# Antibody Fv variants against sulfur oxidation protein SoxY

A loop leucine, next to a proline, formed a hydrophobic landmark on the target, sulfur oxidation protein SoxY from Pseudomonadota. An antibody Fv directed at this surface was varied by one or two mutations at a time, and each variant was compared with the incumbent, the best design up to that point. All structures and outcomes described here were computed with a structural model and remain plausible predictions, unverified by experiment.

Target sequence: MKISRPTLDEAINSFTSGASVREGRVKFEISPLVENGNAVPVSVEVESPMTATDHVKRIALFNERNPQADVVVFYLGPRSGRARVSTRIRLAASQTVVALAETSDGAFWSARAKVIVTLAACIEDISQQ

Starting Fv: VH: QVQLQESGPGLVKPSETLSLTCTVSGFSLSIRTWHWVRQAPGKGLEWLGVIDSEGKTLYNTPFTSRLTISVDTSKNQFSLKLSSVTAADTAVYYCARLDVDEPPHWGQGTLVTVSS VL: EIVLTQSPDFQSVTPKEKVTITCRASQSVISELHWYQQKPDQSPKLLIKHASTLESGIPSRFSGSGSGTDFTLTINSLEAEDAATYYCQQDDEVPYTFGQGTKLEIK

Structure prediction before any mutation:
């Protein structure tokens, strides 16, 4: 029997090893209503001075409903200059996407975004098309 | 501070078009979705549809033939038109930002009565 | 369309008592179930988001639990200002839908 993909909360909890996640410090830019879920631009920026003692270590993205749990992890250090990453993600259906940041003090910060995918875009996300 | 304000006629004759405008202040319409919700007197809340700043829309199924939602980014407004109204369309109409993580903001609501 | 069914429709309660309101979804909404409070002549106010997360500025006597299809809103020590109608709402899929509402009155 195959084990189903982890829930959004399970994936986040595994990534943080059970540490608490706070809302804040994360600016998550993603289109809220998309026609084509195959290549959705996202940008994540984290409020941080990016110094040796206070910086972002990781930025990760989690999705709720894609057939595979797409976890994208970016590793940063104080010499990265700016805690900002940009990429494209796939969204198989309307869903919540979470951006998560780990800071150098071991804290985790998040932002969530609900993305509505139109019926036409949902059909285009089906691999048999 | 984000504020949403509905405006439009409070009385509409049967078979005519109900027309409302939501003015958004304290926040730009860009990069968010904007919703219309209504509540008939003594009844629950009913989601009507959504628009983004580019004019893309989705409507609740019963309204697809009668409902038009539009946006005017230069005025920071979005609008609702509901054609061929009957007494069943009498309700308080709310405009809203419904993303719970932004957080949500609702207008104060405006009562529209459909009567001769 | 996802139908949300609340229970009870109406409840008259004494201050300081614990109140429990349930919401059942016709299909799984995972944790995309939110609770609103609406007082007469006012717009809805978000209390609980994502099934269990307390919205900023909401008193800690409010809590939510559940996932999938069965959800609960709890008010642990009811205050007079909590007299209102309560709605569950899902945004897991379009169209967004609301429960029929639960009206609480204070004895």
């Amino acid at each position: 029997m195959k084990i189903s993909r982890p829930t959004l909360d399970e994936a986040i909890n595994s990534f943080t090893s059970g540490a608490s996640v706070r809302e804040g410090r994360v600016k998550f830019e993603i289109s809220p209503l998309v026609e084509n879920g195959n290549a959705v631009p996202v940008s994540v920026e984290v409020e941080s001075p990016m110094t040796a003692t206070d910086h972002v270590k990781r930025i990760a993205l989690f999705n709720e409903r894609n057939p595979q749990a797409d976890v994208v992890v970016f590793y940063l250090g104080p010499r990265s200059g700016r805690a900002r990453v940009s990429t494209r993600i796939r969204l198989a259906a309307s869903q919540t996407v979470v951006a998560l940041a780990e800071t150098s003090d071991g804290a985790f910060w998040s932002a969530r975004a609900k993305v509505i995918v139109t019926l036409a875009a949902c059909i285009e996300d089906i691999s048999q098309q | 501070q984000v504020q949403l304000q509905e405006s439009g006629p409070g009385l509409v004759k049967p078979s005519e078009t109900l027309s409302l405008t939501c003015t958004v202040s304290g926040f730009s319409l860009s990069i968010r979705t904007w919703h219309w919700v209504r509540q008939a007197p003594g009844k629950g809340l009913e989601w009507l549809g959504v628009i983004d700043s580019e004019g893309k829309t989705l409507y609740n199924t019963p309204f697809t033939s009668r409902l038009t939602i539009s946006v005017d980014t230069s005025k920071n407004q979005f609008s609702l038109k509901l054609s061929s109204v009957t007494a069943a369309d009498t309700a308080v109409y709310y405009c809203a930002r419904l993303d719970v993580d932004e957080p949500p903001h609702w207008g104060q609501g405006t009562l529209v009565t459909v009567s001769s | 369309e996802i139908v949300l069914t609340q229970s009870p429709d109406f409840q008259s309660v004494t201050p300081k008592e614990k109140v429990t309101i349930t919401c059942r979804a016709s299909q799984s909404v995972i944790s995309e179930l939110h609770w609103y409070q609406q007082k007469p002549d006012q717009s809805p106010k978000l209390l609980i988001k994502h099934a269990s997360t307390l919205e900023s500025g909401i008193p800690s006597r409010f809590s939510g639990s559940g996932s999938g299809t069965d959800f609960t809103l709890t008010i642990n020590s009811l205050e007079a200002e909590d007299a209102a109608t309560y709605y569950c709402q899902q945004d897991d899929e379009v169209p967004y839908t609301f429960g029929q509402g639960t009206k609480l009155e204070i004895k």

Binder residues are labelled heavy or light, and numbering runs sequentially along each chain, without an antibody numbering scheme. In the starting model, heavy T33 rested on target P32, while heavy D52, K56 and L58 of CDR-H2 gathered around target L33. In CDR-L3, light D92 formed a salt bridge with target R65, and light V94 lay against target I116.

## Heavy K56Y

With heavy K56Y, predicted binding came out weaker than for the incumbent. The lysine had lain against target L33 and E35 and formed a hydrogen bond to the L33 backbone. The variant could not be placed reliably, perhaps because a rigid, neutral ring could not reproduce the reach of a flexible, charged donor.

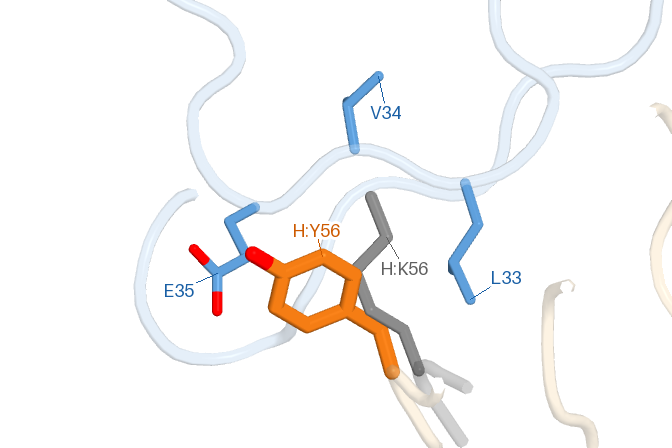
Heavy K56Y beside target L33, V34 and E35, with the old side chain gray, the new one orange and target residues blue. The close-ups each come from a single predicted structure, whose polar contacts are dashed; the text counts only contacts that most of the models share.

## Light I30H

Light I30H was predicted to be neutral for binding and was not retained. In CDR-L1, the isoleucine had rested on target E64, whereas the histidine only grazed target R65. Light D92 gained a backbone hydrogen bond to that arginine, which may have offset the lost packing.

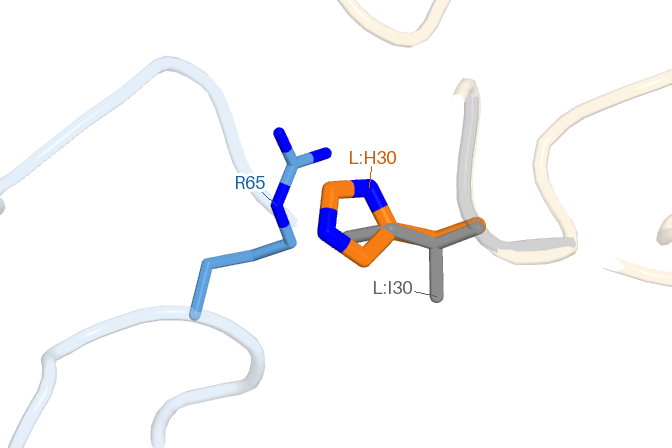
Light I30H near target R65, with the old binder laid onto the new pose.

## Heavy D52M and light D91L

As a result of heavy D52M and light D91L, predicted affinity was lost. Heavy D52 had contacted target L33, and light D91 had shared a backbone hydrogen bond with target K114. Removing an acid near that lysine may have been costly, but the pose was uncertain and neither mutation was tested alone.

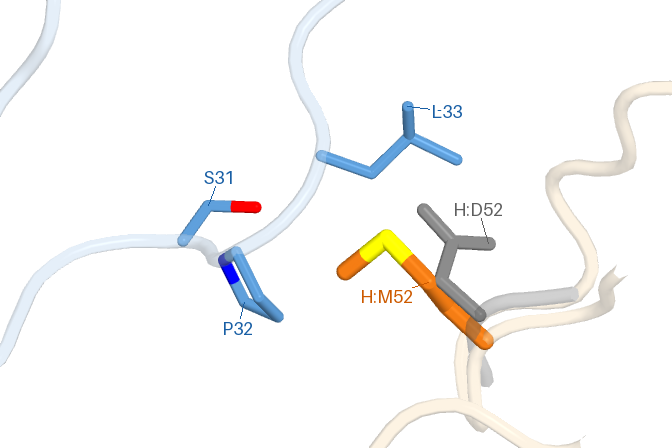
Heavy D52M with target S31, P32 and L33.

## Heavy K56F and light Y96I

With heavy K56F and light Y96I, modelled binding came out far weaker than for the incumbent. No dependable pose emerged. Phenylalanine could not supply the lysine's hydrogen bond to target L33, and light Y96 in CDR-L3 had brushed target K114 and I116, so both mutations may have contributed.

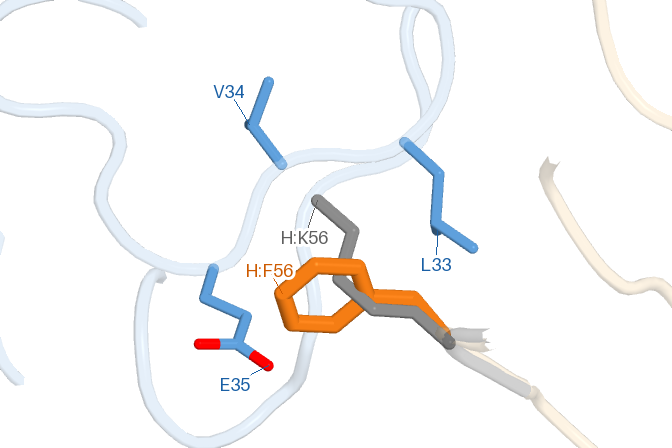
Heavy K56F laid onto the earlier pose, beside target L33, V34 and E35.

## Heavy R32D and light H50Q

Heavy R32D with light H50Q was computed to be unfavorable for binding. Heavy R32 in CDR-H1 had scarcely reached target P32, while light H50 in CDR-L2 had leaned on target R112. The pair reversed a charge and removed a ring, but without a reliable pose the cause remained open.

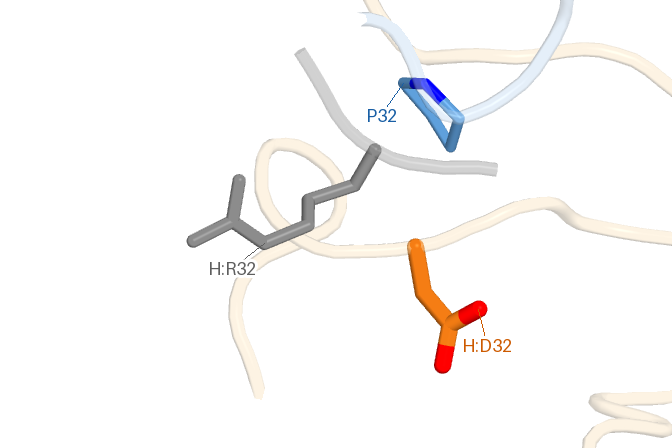
Heavy R32D near target P32.

## Light Y96L

As a result of light Y96L, expected affinity fell. The tyrosine had made only glancing contact with target K114 and I116, which hardly explained the decline or the variant's uncertain placement. This position commonly lies between the variable domains, so the ring may have supported the binding surface.

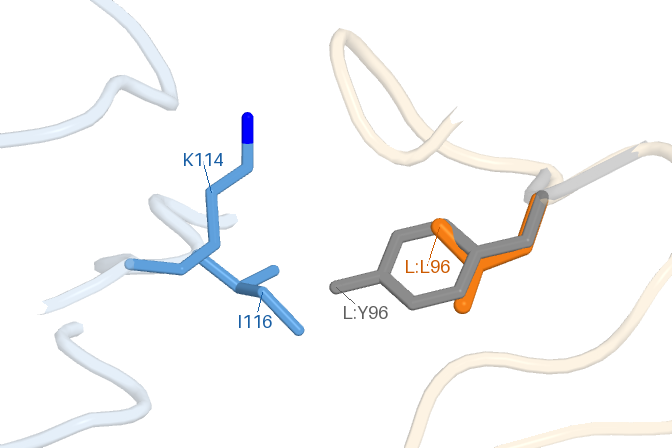
Light Y96L laid onto the earlier pose, with target K114 and I116.

## Heavy L58Y

With heavy L58Y, predicted binding came out stronger, and the variant became the incumbent. The leucine had touched target L33 and T118, whereas the tyrosine settled on T118. Heavy V50 now met target L33, and light V94 met target T118, suggesting that the larger ring encouraged a closer fit across both chains.

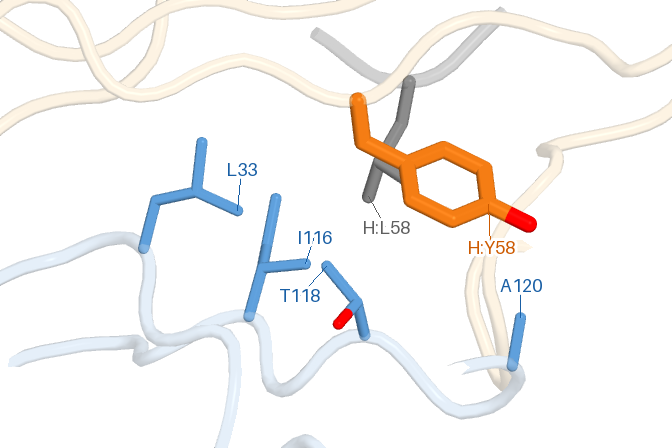
Heavy L58Y with target L33, I116, T118 and A120.

## Heavy T33F and K56Y

Heavy T33F with K56Y was predicted to be highly unfavorable for binding. In the incumbent, heavy T33 of CDR-H1 fitted against target P32 and I116, while the variant had no trustworthy pose. K56Y had already been detrimental alone, and a bulky phenylalanine may have added crowding.

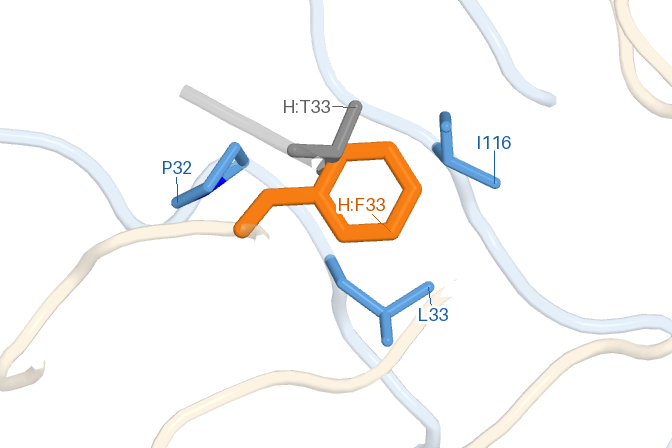
Heavy T33F with target P32, L33 and I116.

## Heavy K56Y and T57K

As a result of heavy K56Y and T57K, computed affinity was lost. The tyrosine still lay against target L33 but lacked the hydrogen bond to its backbone. Heavy position 57 only skimmed that leucine before and after, so the missing bond was the likelier explanation.

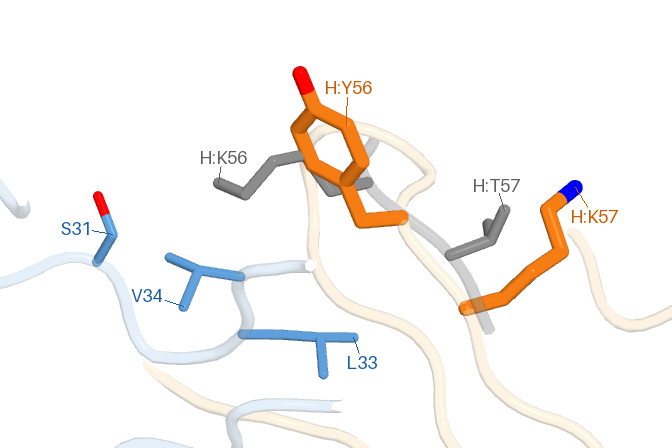
Heavy K56Y and T57K with target S31, L33 and V34.

## Light I30S and D92E

With light I30S and D92E, modelled binding came out stronger than for the incumbent, and both were carried forward. Serine grazed target R65 as isoleucine had, and glutamate preserved the salt bridge to the same arginine. These unchanged contacts did not account for the gain.

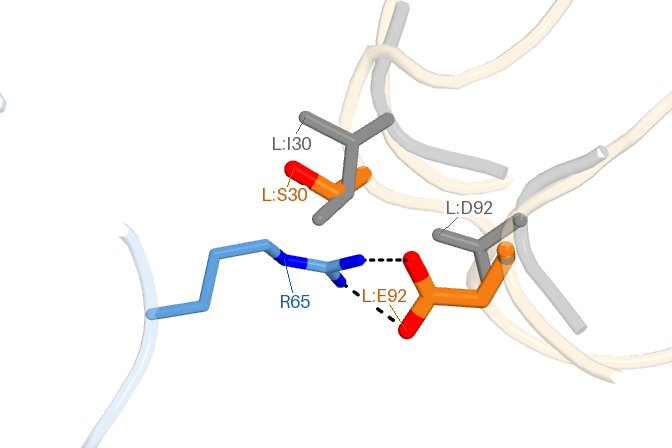
Light D92E and I30S beside target R65.

## Heavy I51F

Heavy I51F was strongly unfavorable for predicted binding. The isoleucine had no persistent target contact, yet its replacement left the complex poorly defined. This CDR-H2 position usually points into the antibody, where a larger ring could have distorted the loop facing target L33.

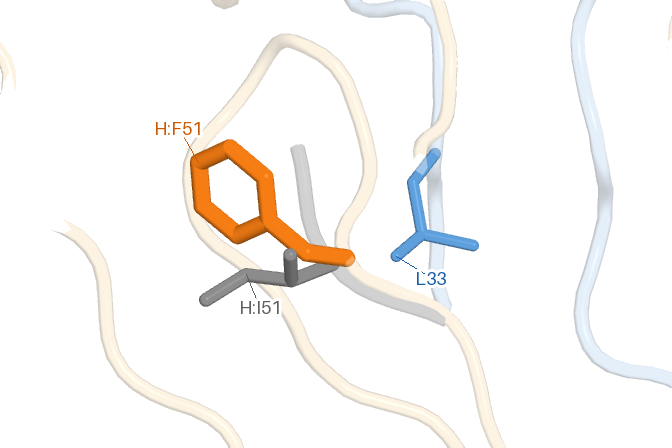
Heavy I51F laid onto the earlier pose, with target L33.

## Heavy Y58L and P104V

As a result of heavy Y58L and P104V, much predicted affinity was lost. The restored leucine touched target L33 and T118, but heavy D52 lost contact with target P32, and light V94 with target T118. This agreed with the earlier preference for tyrosine. Heavy position 104 made no lasting target contact in either form, although removing its proline may have loosened CDR-H3.

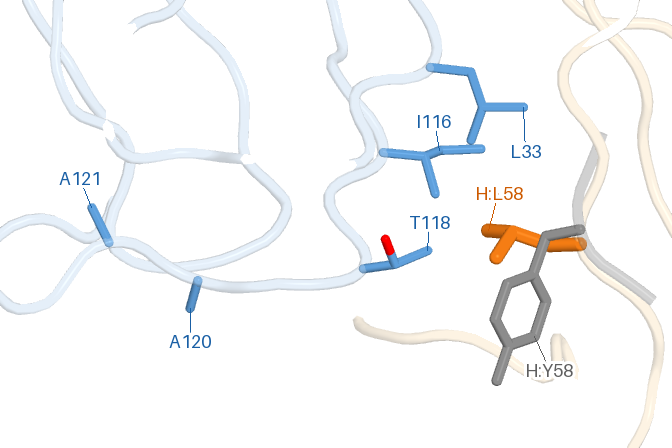
Heavy Y58L with target L33, I116, T118, A120 and A121.

## Heavy T33R and D99W

With heavy T33R and D99W, computed binding came out far weaker than for the incumbent. Heavy T33 had sat against target P32 and I116, and heavy D99 of CDR-H3 against target K114. Arginine seemed poorly suited to the nonpolar patch, but the pose was unresolved and this variant could not separate the mutations.

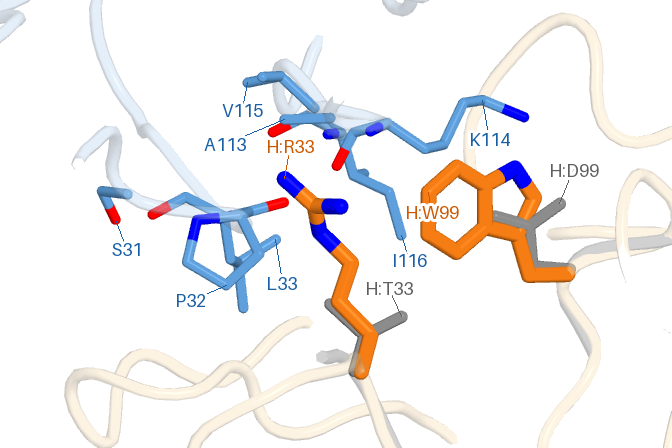
Heavy T33R and D99W laid onto the earlier pose, with target S31 to L33 and A113 to I116.

## Light E92D

Light E92D was neutral for modelled binding, so the glutamate stayed. Both acids formed the salt bridge with target R65, indicating that length mattered little. By inference, the earlier paired gain owed more to light I30S, possibly because a small polar residue suited the edge of the interface.

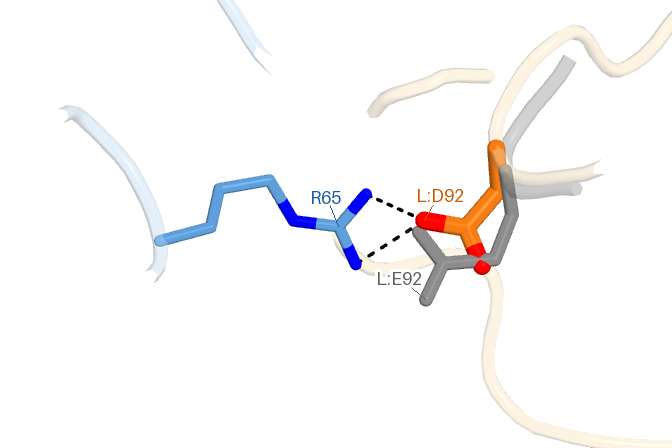
Light E92D beside target R65.

## Heavy I51K and T57K

As a result of heavy I51K and T57K, expected affinity dropped sharply. Heavy I51 had made no steady target contact, heavy T57 had only brushed target L33, and the variant could not be positioned with confidence. Burying a charge at heavy position 51 may have disrupted the support for CDR-H2.

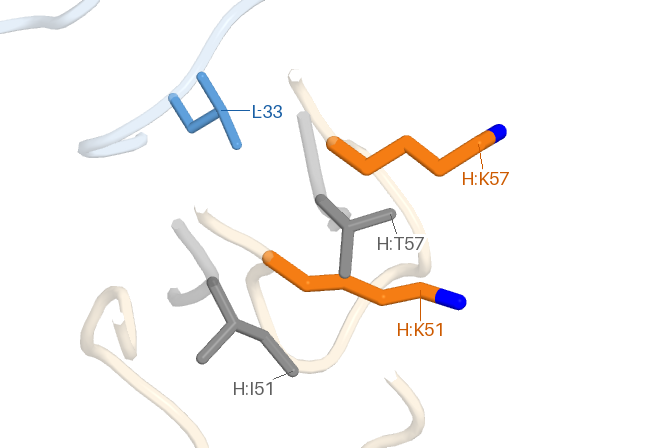
Heavy T57K and I51K with target L33.

## Heavy T57W and Y58I

With heavy T57W and Y58I, predicted binding came out weaker than for the incumbent. Tryptophan, despite its size, still only skimmed target L33. Isoleucine kept the contact with target T118, but light V94 lost its own, as it had when leucine replaced the tyrosine. An aliphatic side chain apparently could not maintain the same fit.

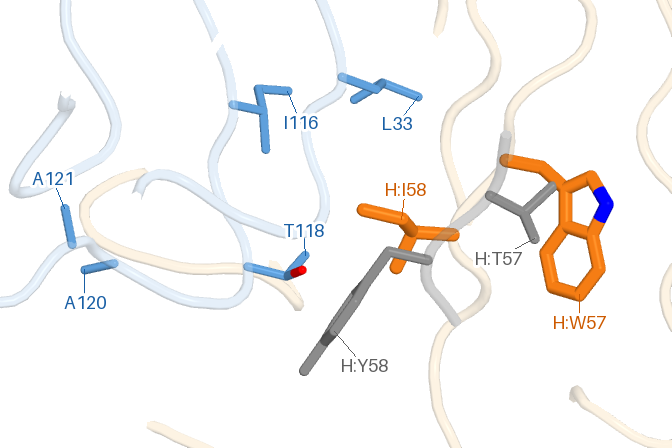
Heavy Y58I and T57W with target L33, I116, T118, A120 and A121.

## Heavy I31A and D99W

Heavy I31A with D99W was predicted to be favorable for binding, and both were retained. Heavy position 31 remained in marginal contact with target P32. Where aspartate had met only target K114, tryptophan spread across target R112, A113 and K114, plausibly covering the strand and the aliphatic stems of its basic side chains. The contacts pointed to D99W, although it was never isolated. Its tolerance here also implicated heavy T33R in the earlier loss.

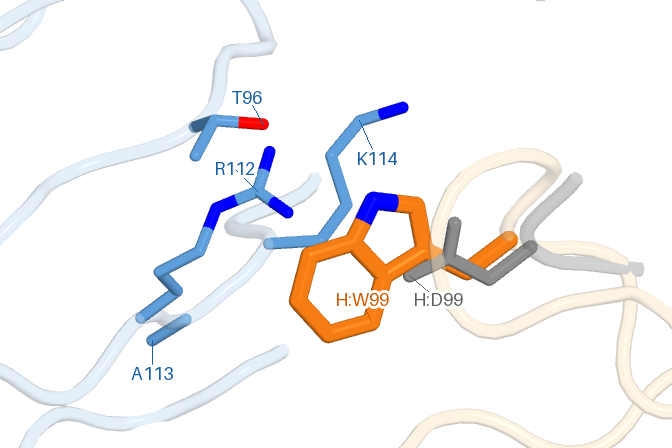
Heavy D99W with target T96, R112, A113 and K114.

## Heavy I31A, L58Y and D99W with light I30S and D92E

The best design overall carried these five mutations. Its interface was modelled with confidence, and its predicted binding was far stronger than that of the starting Fv.

Final Fv: VH: QVQLQESGPGLVKPSETLSLTCTVSGFSLSARTWHWVRQAPGKGLEWLGVIDSEGKTYYNTPFTSRLTISVDTSKNQFSLKLSSVTAADTAVYYCARLWVDEPPHWGQGTLVTVSS VL: EIVLTQSPDFQSVTPKEKVTITCRASQSVSSELHWYQQKPDQSPKLLIKHASTLESGIPSRFSGSGSGTDFTLTINSLEAEDAATYYCQQDEEVPYTFGQGTKLEIK

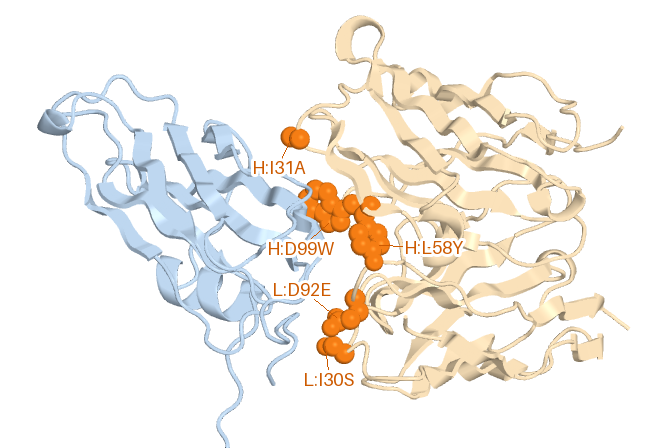
The whole final complex, with the target pale blue, the binder pale orange and side chains that differ from the start as orange spheres.

Around target P32 and L33, the predictions favored a compact threonine at heavy 33, packing from heavy V50 and D52, and a lysine at heavy 56, which in the final model formed hydrogen bonds to target S31 and the L33 backbone. They favored tyrosine at heavy 58, joining light V94 on target T118, and tryptophan at heavy 99 over target R112 to K114, the latter in company with alanine at heavy 31. On the light chain, the preferred design paired acids with the target's bases, light D91 with target K114 and either acid at light 92 with target R65, and placed a small polar residue at light 30.

The predictions disfavored aromatic replacements at heavy 56, aliphatic ones at heavy 58 or light 96, and variants with bulky residues at heavy 33. They also favored keeping heavy I51, which appeared to support the interface without steadily touching the target.